Side-chain changes in a minibinder against a bacterial dTTP/UTP pyrophosphatase

The target is a bacterial dTTP/UTP pyrophosphatase, and the binder is a 92-residue minibinder.

Target sequence: MLFKNIRPLVLASQSPRRVELLRRLGLDFIQKGADVDESPLPSEEPEAYCLRLAGEKAAMVARDYVYDWVLAADTIVVREGRILGKPRDQDEACSMLQALAGNWHQVITAFSLHNLSLNSEFSCADATQVRFSVLSPSLIAAYVGSGEPMDKAGAYAMQELGAFFVEGIKGSPTTVIGLPLPLVVSKLLEFKIIAV

Starting binder: NELEKQEEVFVKLWEKLRRRSKKFKEFYNSDAYKVMYMIAKVLVKYGVKIEGELDEEIIEAVKKAVVEKYGEKLLEKLEKVLEEVGLIKKKR

In silico complex, binder last:
Amino acid sequence: MLFKNIRPLVLASQSPRRVELLRRLGLDFIQKGADVDESPLPSEEPEAYCLRLAGEKAAMVARDYVYDWVLAADTIVVREGRILGKPRDQDEACSMLQALAGNWHQVITAFSLHNLSLNSEFSCADATQVRFSVLSPSLIAAYVGSGEPMDKAGAYAMQELGAFFVEGIKGSPTTVIGLPLPLVVSKLLEFKIIAV
Amino acid sequence: NELEKQEEVFVKLWEKLRRRSKKFKEFYNSDAYKVMYMIAKVLVKYGVKIEGELDEEIIEAVKKAVVEKYGEKLLEKLEKVLEEVGLIKKKR
Repeated sequence: MLFKNIRPLVLASQSPRRVELLRRLGLDFIQKGADVDESPLPSEEPEAYCLRLAGEKAAMVARDYVYDWVLAADTIVVREGRILGKPRDQDEACSMLQALAGNWHQVITAFSLHNLSLNSEFSCADATQVRFSVLSPSLIAAYVGSGEPMDKAGAYAMQELGAFFVEGIKGSPTTVIGLPLPLVVSKLLEFKIIAV
Repeated sequence: NELEKQEEVFVKLWEKLRRRSKKFKEFYNSDAYKVMYMIAKVLVKYGVKIEGELDEEIIEAVKKAVVEKYGEKLLEKLEKVLEEVGLIKKKR
């Protein structure tokens, strides 16, 4: 095992992708979901929104896990300053993919670490640039027809069928997946939650 | 201050459990957290250190606290946690 837990950890996320990333590091943790109001605030910038949601999710779960370090995250897709949420229908999914095709966009993942008993909070965001290949209308329609886009921010998932059109990444691949492991591991070590 | 003392006790329980449990991932779940939370609160309240088996009065105080907050359903998990961290004798 590369890392060892030296303090209790809770993952405040139901994301299978985040669970898998931490599990591959060999970490032990309790998993607990956090349902927060995801409405943006007036004039809220995308990074600030992402940081706020990560913090709110961590704070919510920390009330029930007072002595544990609680890790939460939030991931958004941003194109030209706009957050691309989950498509409402297939037409919107197609429109999102058309806007992303052949272009760069951002994936921002924020994470937050809370420990109520130690009165400790930390939040950080990572923005990673992602480039899509050029996509024909028929290829977009086929992908949307698979159903994969409908529950995904920005109408895609890099780890699944959508992998075929992620042409390049400038930044951290794990940010795109949902948890920026280089930064997360650095803080877990710094706060003595894990050790080598 | 009292919260910090409780956290110190909780982390010691967690460390003992981690070192002694053969299936720690499965053993340390939400129910384990709940009973360990109550153990830490009661031990701090009575000024008891984690050094060996608990007096029967303290065991009863912990059981009462767990039942009051979470109900009788967690008493089996409580007993398993107390055994695993060495605060009561293991059954043969």

The site brings together the target's N-terminal loop (K4 to P8), D28 and I30, the stretch from D64 to D68, and N115 to L118. The binder faces it with its first two helices and the loop between them. Every structure and binding outcome here is a computer prediction, not a measurement. Each variant is built from, and compared with, the best design so far, which I call the incumbent.

1. Y28E. The binder's Y28, in the loop, rests against target P8 and I30 and hydrogen-bonds to D68. Predicted affinity is far lower than the incumbent's. The variant has no reliable bound pose, so its contacts can't be read. Glutamate probably suits the spot poorly because it removes a ring from a nonpolar surface and brings negative charge near the target's D68 and D28.

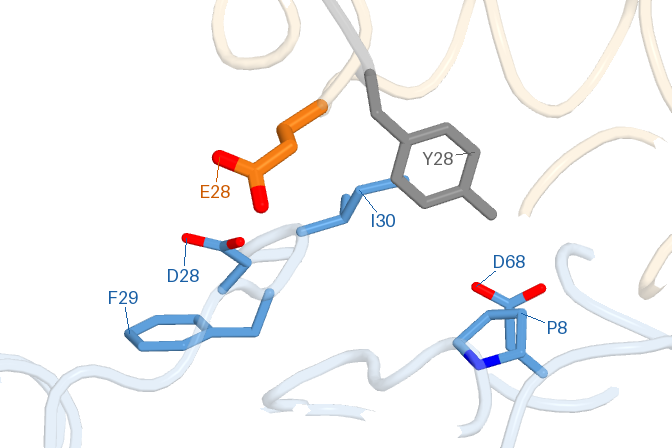
Y28E laid onto the earlier design's pose near target P8, I30 and D68, with the old side chain gray, the new one orange and target residues blue. Dashes in these pictures mark polar contacts in a single prediction; some don't hold up in repeat predictions, and the text doesn't count them.

2. E7Y. In helix 1, binder E7 forms a salt bridge with target R7 and lies against Y67, S117 and L118. The variant is predicted to be the stronger binder and becomes the incumbent. Tyrosine keeps the packing and gives up the salt bridge, but target R7 now pairs with binder E15 and touches V11. Binder K25 loses its salt bridge to target D28. A ring likely covers Y67 and L118 better than a carboxylate does, while E15 takes over the charge pairing.

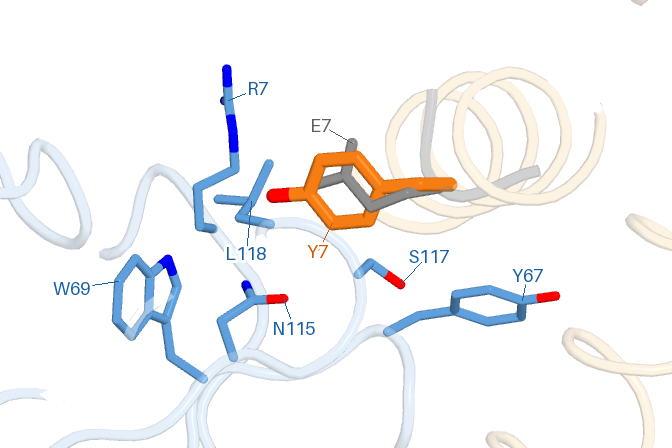
E7Y beside target R7, Y67, S117 and L118.

3. Y7R+Y37A. Binder Y7 contacts target Y67, S117 and L118, and binder Y37, in helix 2, also leans on Y67. Predicted affinity goes up, and both changes carry forward. The arginine reaches the same residues as the tyrosine it replaces, and A37 still touches Y67. The contacts don't explain the gain, and this variant alone can't tell us which change is responsible.

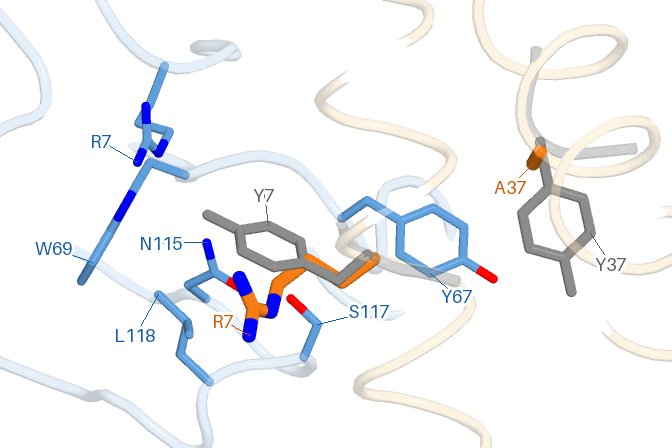
Y7R+Y37A with target R7, Y67, S117 and L118.

4. R7Y. The binder's R7, which lies against target Y67, S117 and L118, returns to tyrosine while A37 stays. Binding is expected to rise, making this the new incumbent. Y7 has the same partners, and binder R18 gains a hydrogen bond to the backbone of target N5. Tyrosine may fit the patch better, and it avoids a positive charge near the target's own R7. This design differs from variant 2 only by Y37A and ranks above it, so the alanine is favorable in its own right.

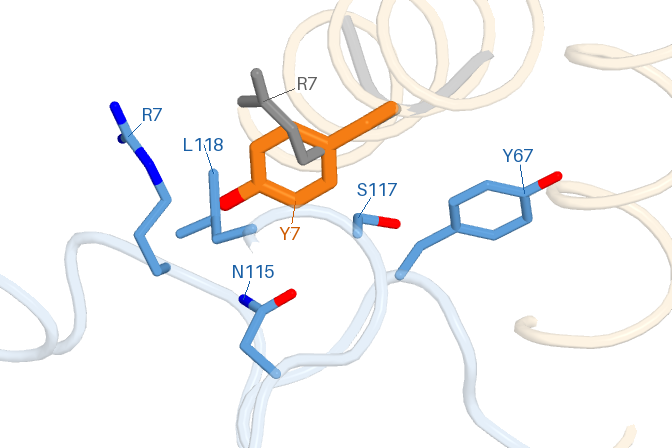
R7Y with target R7, Y67, S117 and L118.

5. R18Q+Y28L. Binder R18, in helix 1, bonds to the target's N5 backbone and forms a salt bridge with D28, while binder Y28 contacts P8, I30 and D68. Predicted affinity is lower, so the incumbent stays. Q18 keeps the backbone bond but has no charge to offer D28. L28 settles against target D28, F29 and I30, leaving P8 and D68, and binder L3 picks up Y67. The lost salt bridge and the lost tyrosine contacts could each contribute.

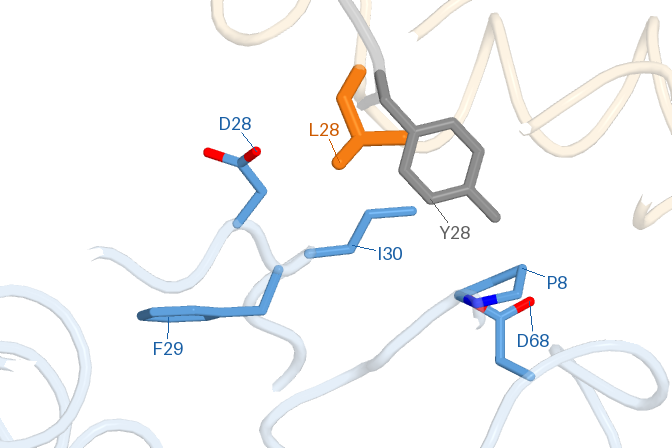
The Y28L change among target P8, D28, F29, I30 and D68.

6. W14T. The binder's W14, in helix 1, stretches across target N5, I6, R7 and P8. This variant is predicted to bind much more weakly and is dropped. T14 reaches only P8, and a new contact between binder R18 and N5 doesn't compensate. The broad indole seems to cover a length of target loop that a short side chain cannot span.

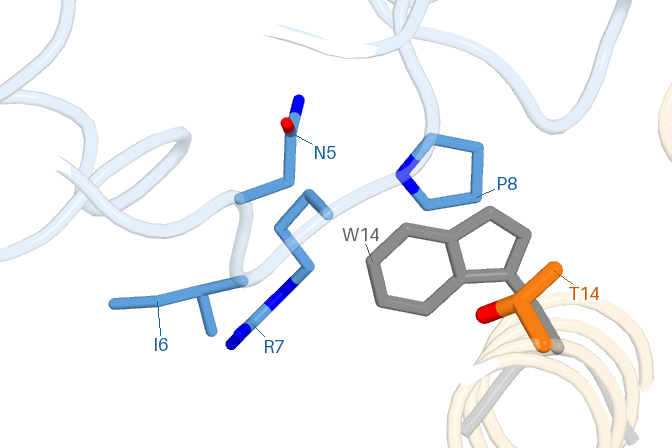
W14T next to target N5, I6, R7 and P8.

7. F10Y+Y33P. Binder F10, in helix 1, sits against target P8 and Y67. Binder Y33, in helix 2, contacts D64, Y65, Y67 and D68 and hydrogen-bonds to the backbone of V66 and Y67. Predicted affinity goes sharply down. Y10 keeps its packing and adds a hydrogen bond to D68, and binder Y7 gains one to target R7, but P33 touches only I30 and Y65. Binder R18 and S30 also lose their hydrogen bonds, and Y28 leaves P8. Proline is my main suspect, since it removes the tyrosine's bonds and can distort a helix, but the two changes aren't separated here.

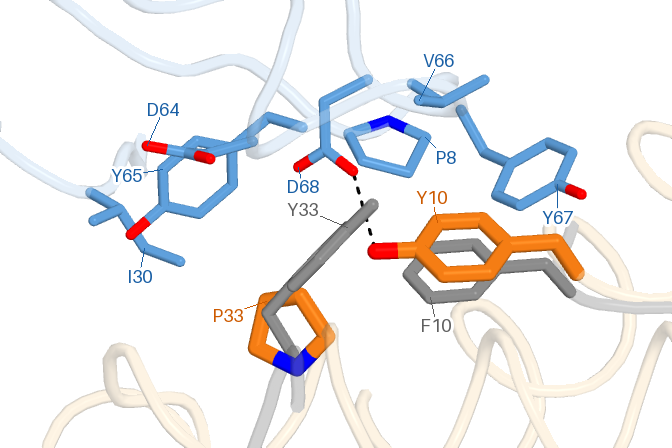
F10Y+Y33P around target P8, I30 and D64 to D68.

8. A37L. Binder A37 touches only target Y67. Binding is expected to fall a long way. Leucine still contacts Y67, but binder Y33 loses its packing on that residue and Y28 loses P8. Extra bulk here may push more useful neighbors out of place, which would also fit alanine being favored over the original tyrosine.

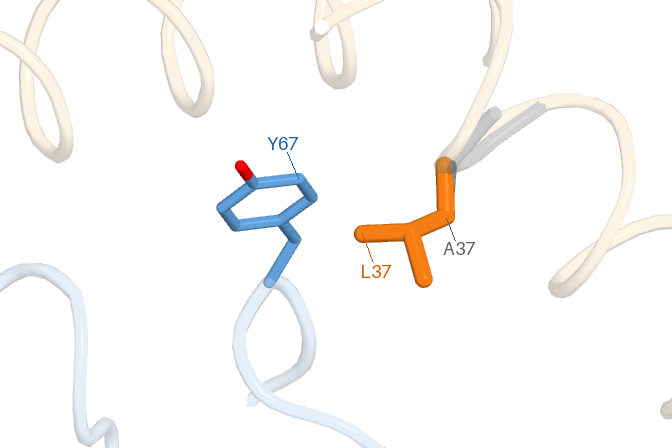
A37L beside target Y67.

9. Y7E+Y28H. Binder Y7 covers target Y67, S117 and L118, and binder Y28 spans P8, I30 and D68. Predicted affinity is far below the incumbent's. E7 keeps the packing and restores the salt bridge to target R7, while binder E15 loses its own. H28 retains only I30, and the hydrogen bonds from binder R18 and S30 disappear. Glutamate at 7 has already ranked below tyrosine, and histidine seems unable to stand in for Y28, so both changes probably cost something.

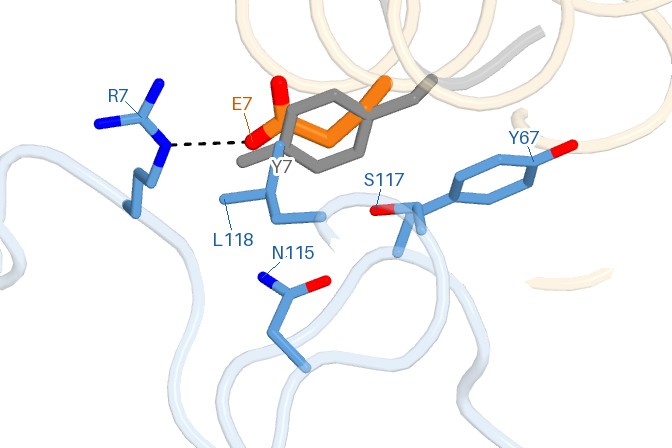
The Y7E change with target R7, Y67, S117 and L118.

10. F24V. The binder's F24, in the loop, rests on target D28. The variant is predicted to be neither clearly stronger nor weaker, and the incumbent keeps F24. Valine only grazes D28, which suggests that this contact between a ring and an acidic residue contributes little.

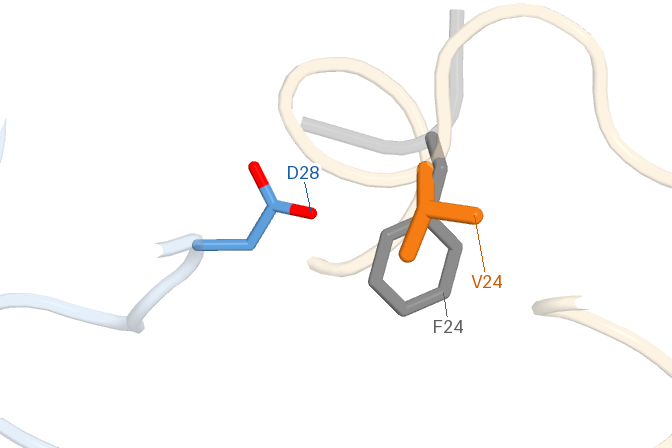
F24V near target D28.

11. N29I. Binder N29, also in the loop, makes only a glancing contact with target I30. Predicted affinity drops steeply. I29 has no consistent partner on the target, and its neighbors suffer: binder F24 loses D28, Y28 loses P8, and S30 loses its hydrogen bond to Y65. Asparagine can adopt backbone shapes that are awkward for isoleucine, so N29 may be setting the turn into helix 2.

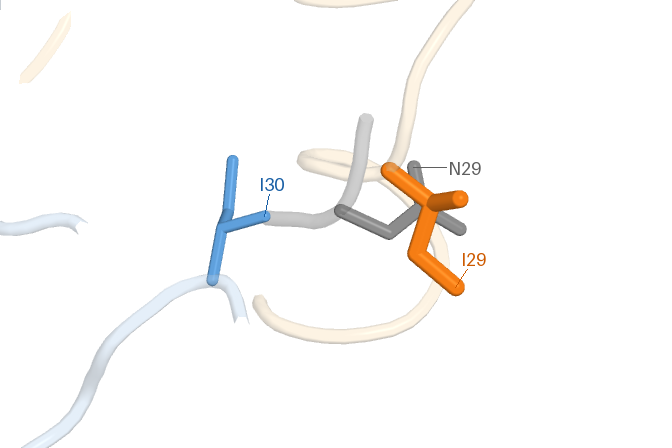
N29I near target I30.

12. Y33A. Binder Y33 lies along the target's D64 to D68 stretch, bonding to the backbone of V66 and Y67. Binding is expected to fall heavily. Alanine touches only Y65 and makes neither backbone bond. With no second change involved, this points to the tyrosine side chain as a major anchor, and it could account for much of the loss in variant 7.

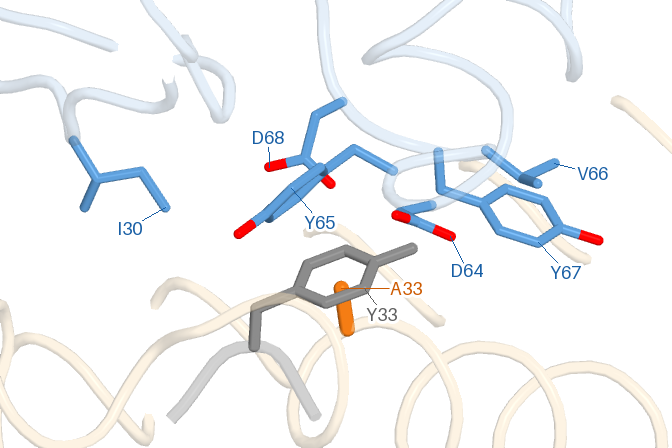
Y33A with target I30 and D64 to D68.

13. Y28M. Binder Y28 pairs packing against target P8 and I30 with a hydrogen bond to D68. Predicted affinity is much lower. Methionine makes no lasting contact with the target. Since it is uncharged, repulsion is unlikely to be the whole story behind Y28E. The position seems to need the tyrosine's rigid ring and hydroxyl.

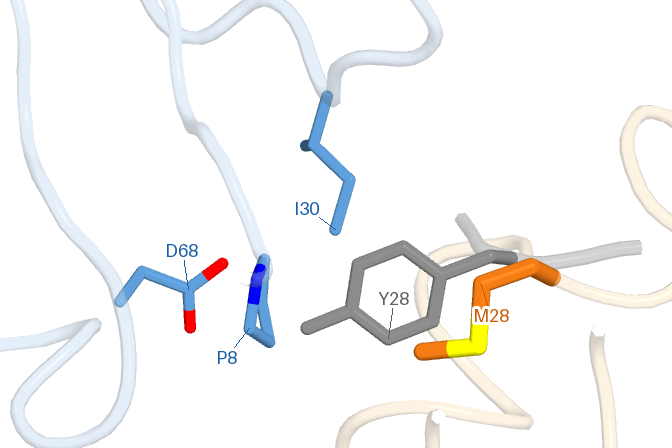
Y28M near target P8, I30 and D68.

14. Y7V. The binder's Y7 sits against target Y67, S117 and L118. The variant is predicted to be the weaker binder. Valine keeps Y67 and S117 but falls short of L118, and target R7 loses both its contact with binder V11 and its salt bridge with E15. Being nonpolar appears not to be enough here. Glutamate and arginine reach L118 yet also trail tyrosine, so the combination of reach and a flat ring probably matters.

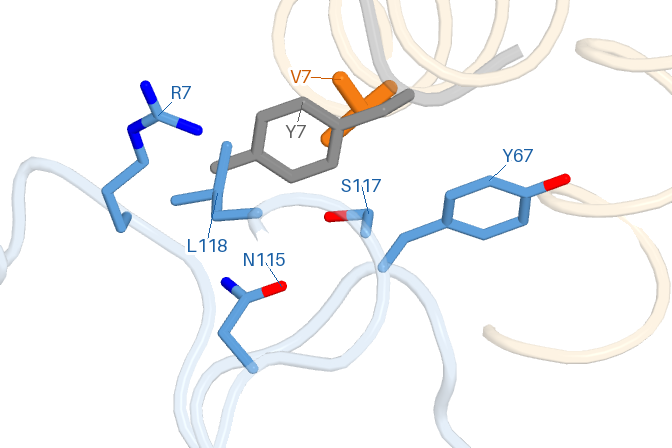
Y7V with target R7, Y67, S117 and L118.

15. Y33M. Binder Y33 contacts target D64, Y65, Y67 and D68, with hydrogen bonds to the V66 and Y67 backbone. Predicted affinity goes far down. M33 reaches I30, Y65 and D68 but makes no backbone bonds, and binder Y28 loses both P8 and its bond to D68. A long, flexible side chain apparently can't replace the tyrosine, which may also help hold Y28 in position.

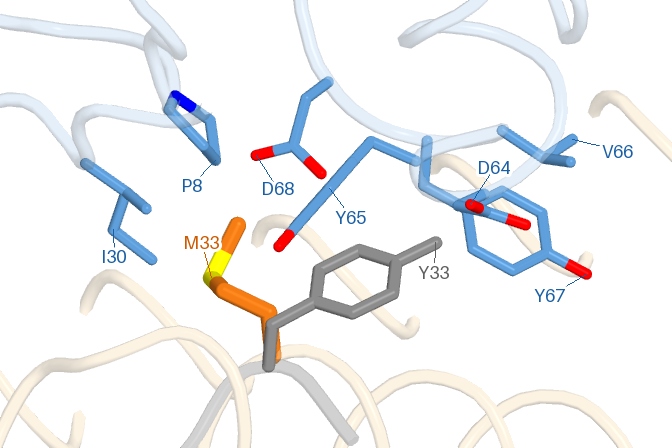
Y33M among target P8, I30 and D64 to D68.

16. N29L. Binder N29 just brushes target I30. Binding is expected to fall substantially. Leucine does pack against I30, but binder E15 loses its salt bridge to R7, S30 its bond to Y65, and Y33 its packing on Y67. Leucine lacks isoleucine's branch next to the backbone and still fares poorly, so the likelier explanation is that the turn depends on asparagine's own shape or polarity.

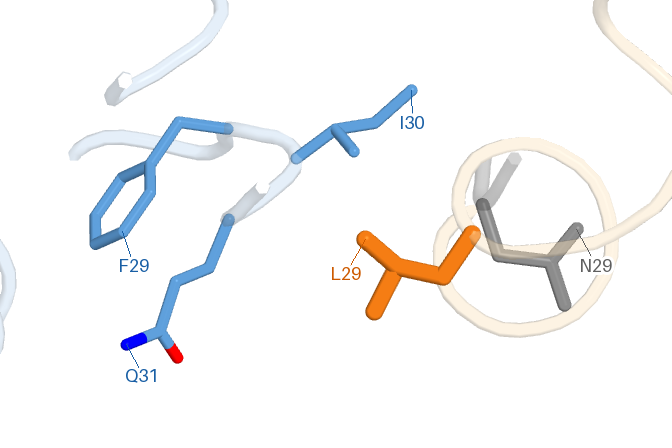
N29L beside target F29, I30 and Q31.

17. F10W+K41Q. Binder F10 contacts target P8 and Y67, and binder K41, in helix 2, is only marginally in touch with Y67. Predicted affinity is far lower, and the incumbent stays. W10 keeps the packing and adds a hydrogen bond to D68, while Q41 adds one to Y67. These contacts don't explain the loss. Crowding by tryptophan and removal of the lysine's charge are both possible, and neither is tested alone.

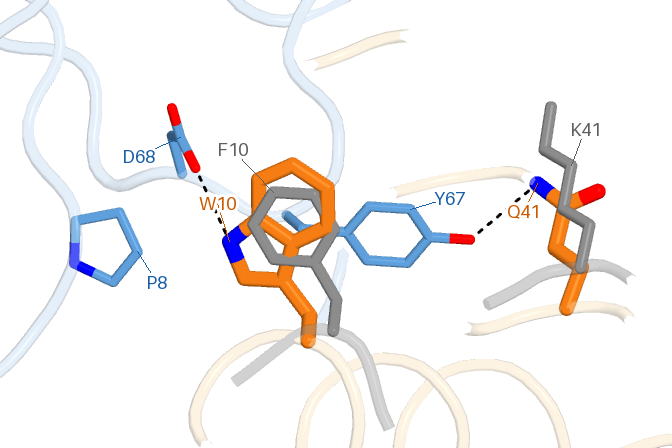
F10W+K41Q with target P8, Y67 and D68.

The best design overall is variant 4, which is the starting binder with E7Y+Y37A. It is predicted to bind far better than the start, and its interface is modelled with confidence.

Final binder: NELEKQYEVFVKLWEKLRRRSKKFKEFYNSDAYKVMAMIAKVLVKYGVKIEGELDEEIIEAVKKAVVEKYGEKLLEKLEKVLEEVGLIKKKR

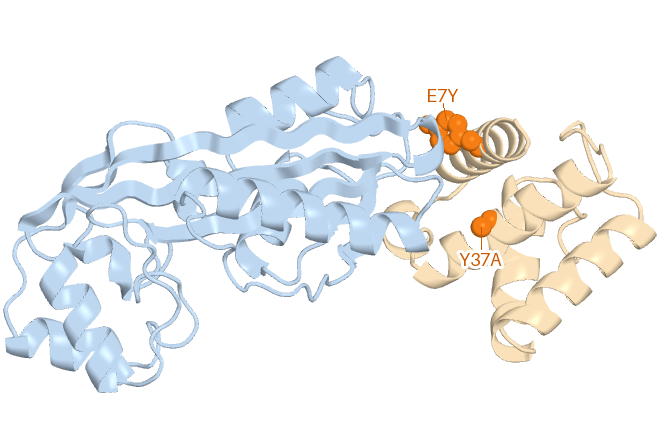
The whole final complex, with the target pale blue, the binder pale orange and the side chains that differ from the start as orange spheres.

So what does this target want? The predictions favor aromatic side chains at the binder's anchor positions: W14 across the target's N5 to P8 loop, Y28 joining P8 and I30 to D68, and Y33 along D64 to D68, where it bonds to the backbone. Position 7 does best with tyrosine against target Y67, S117 and L118, leaving binder E15 to pair with target R7. Alanine is favored at 37 and asparagine at 29, though neither makes much contact. F10 and R18 are sensible to keep, but they are only ever changed alongside other residues, and position 24 tolerates valine.

The predictions argue against swapping the anchor rings for small, flexible or acidic side chains, adding bulk at 37, or putting a branched hydrophobic residue at 29. They also warn against counting on a new contact, since several variants gain a hydrogen bond or extra packing and still come out with much weaker predicted binding.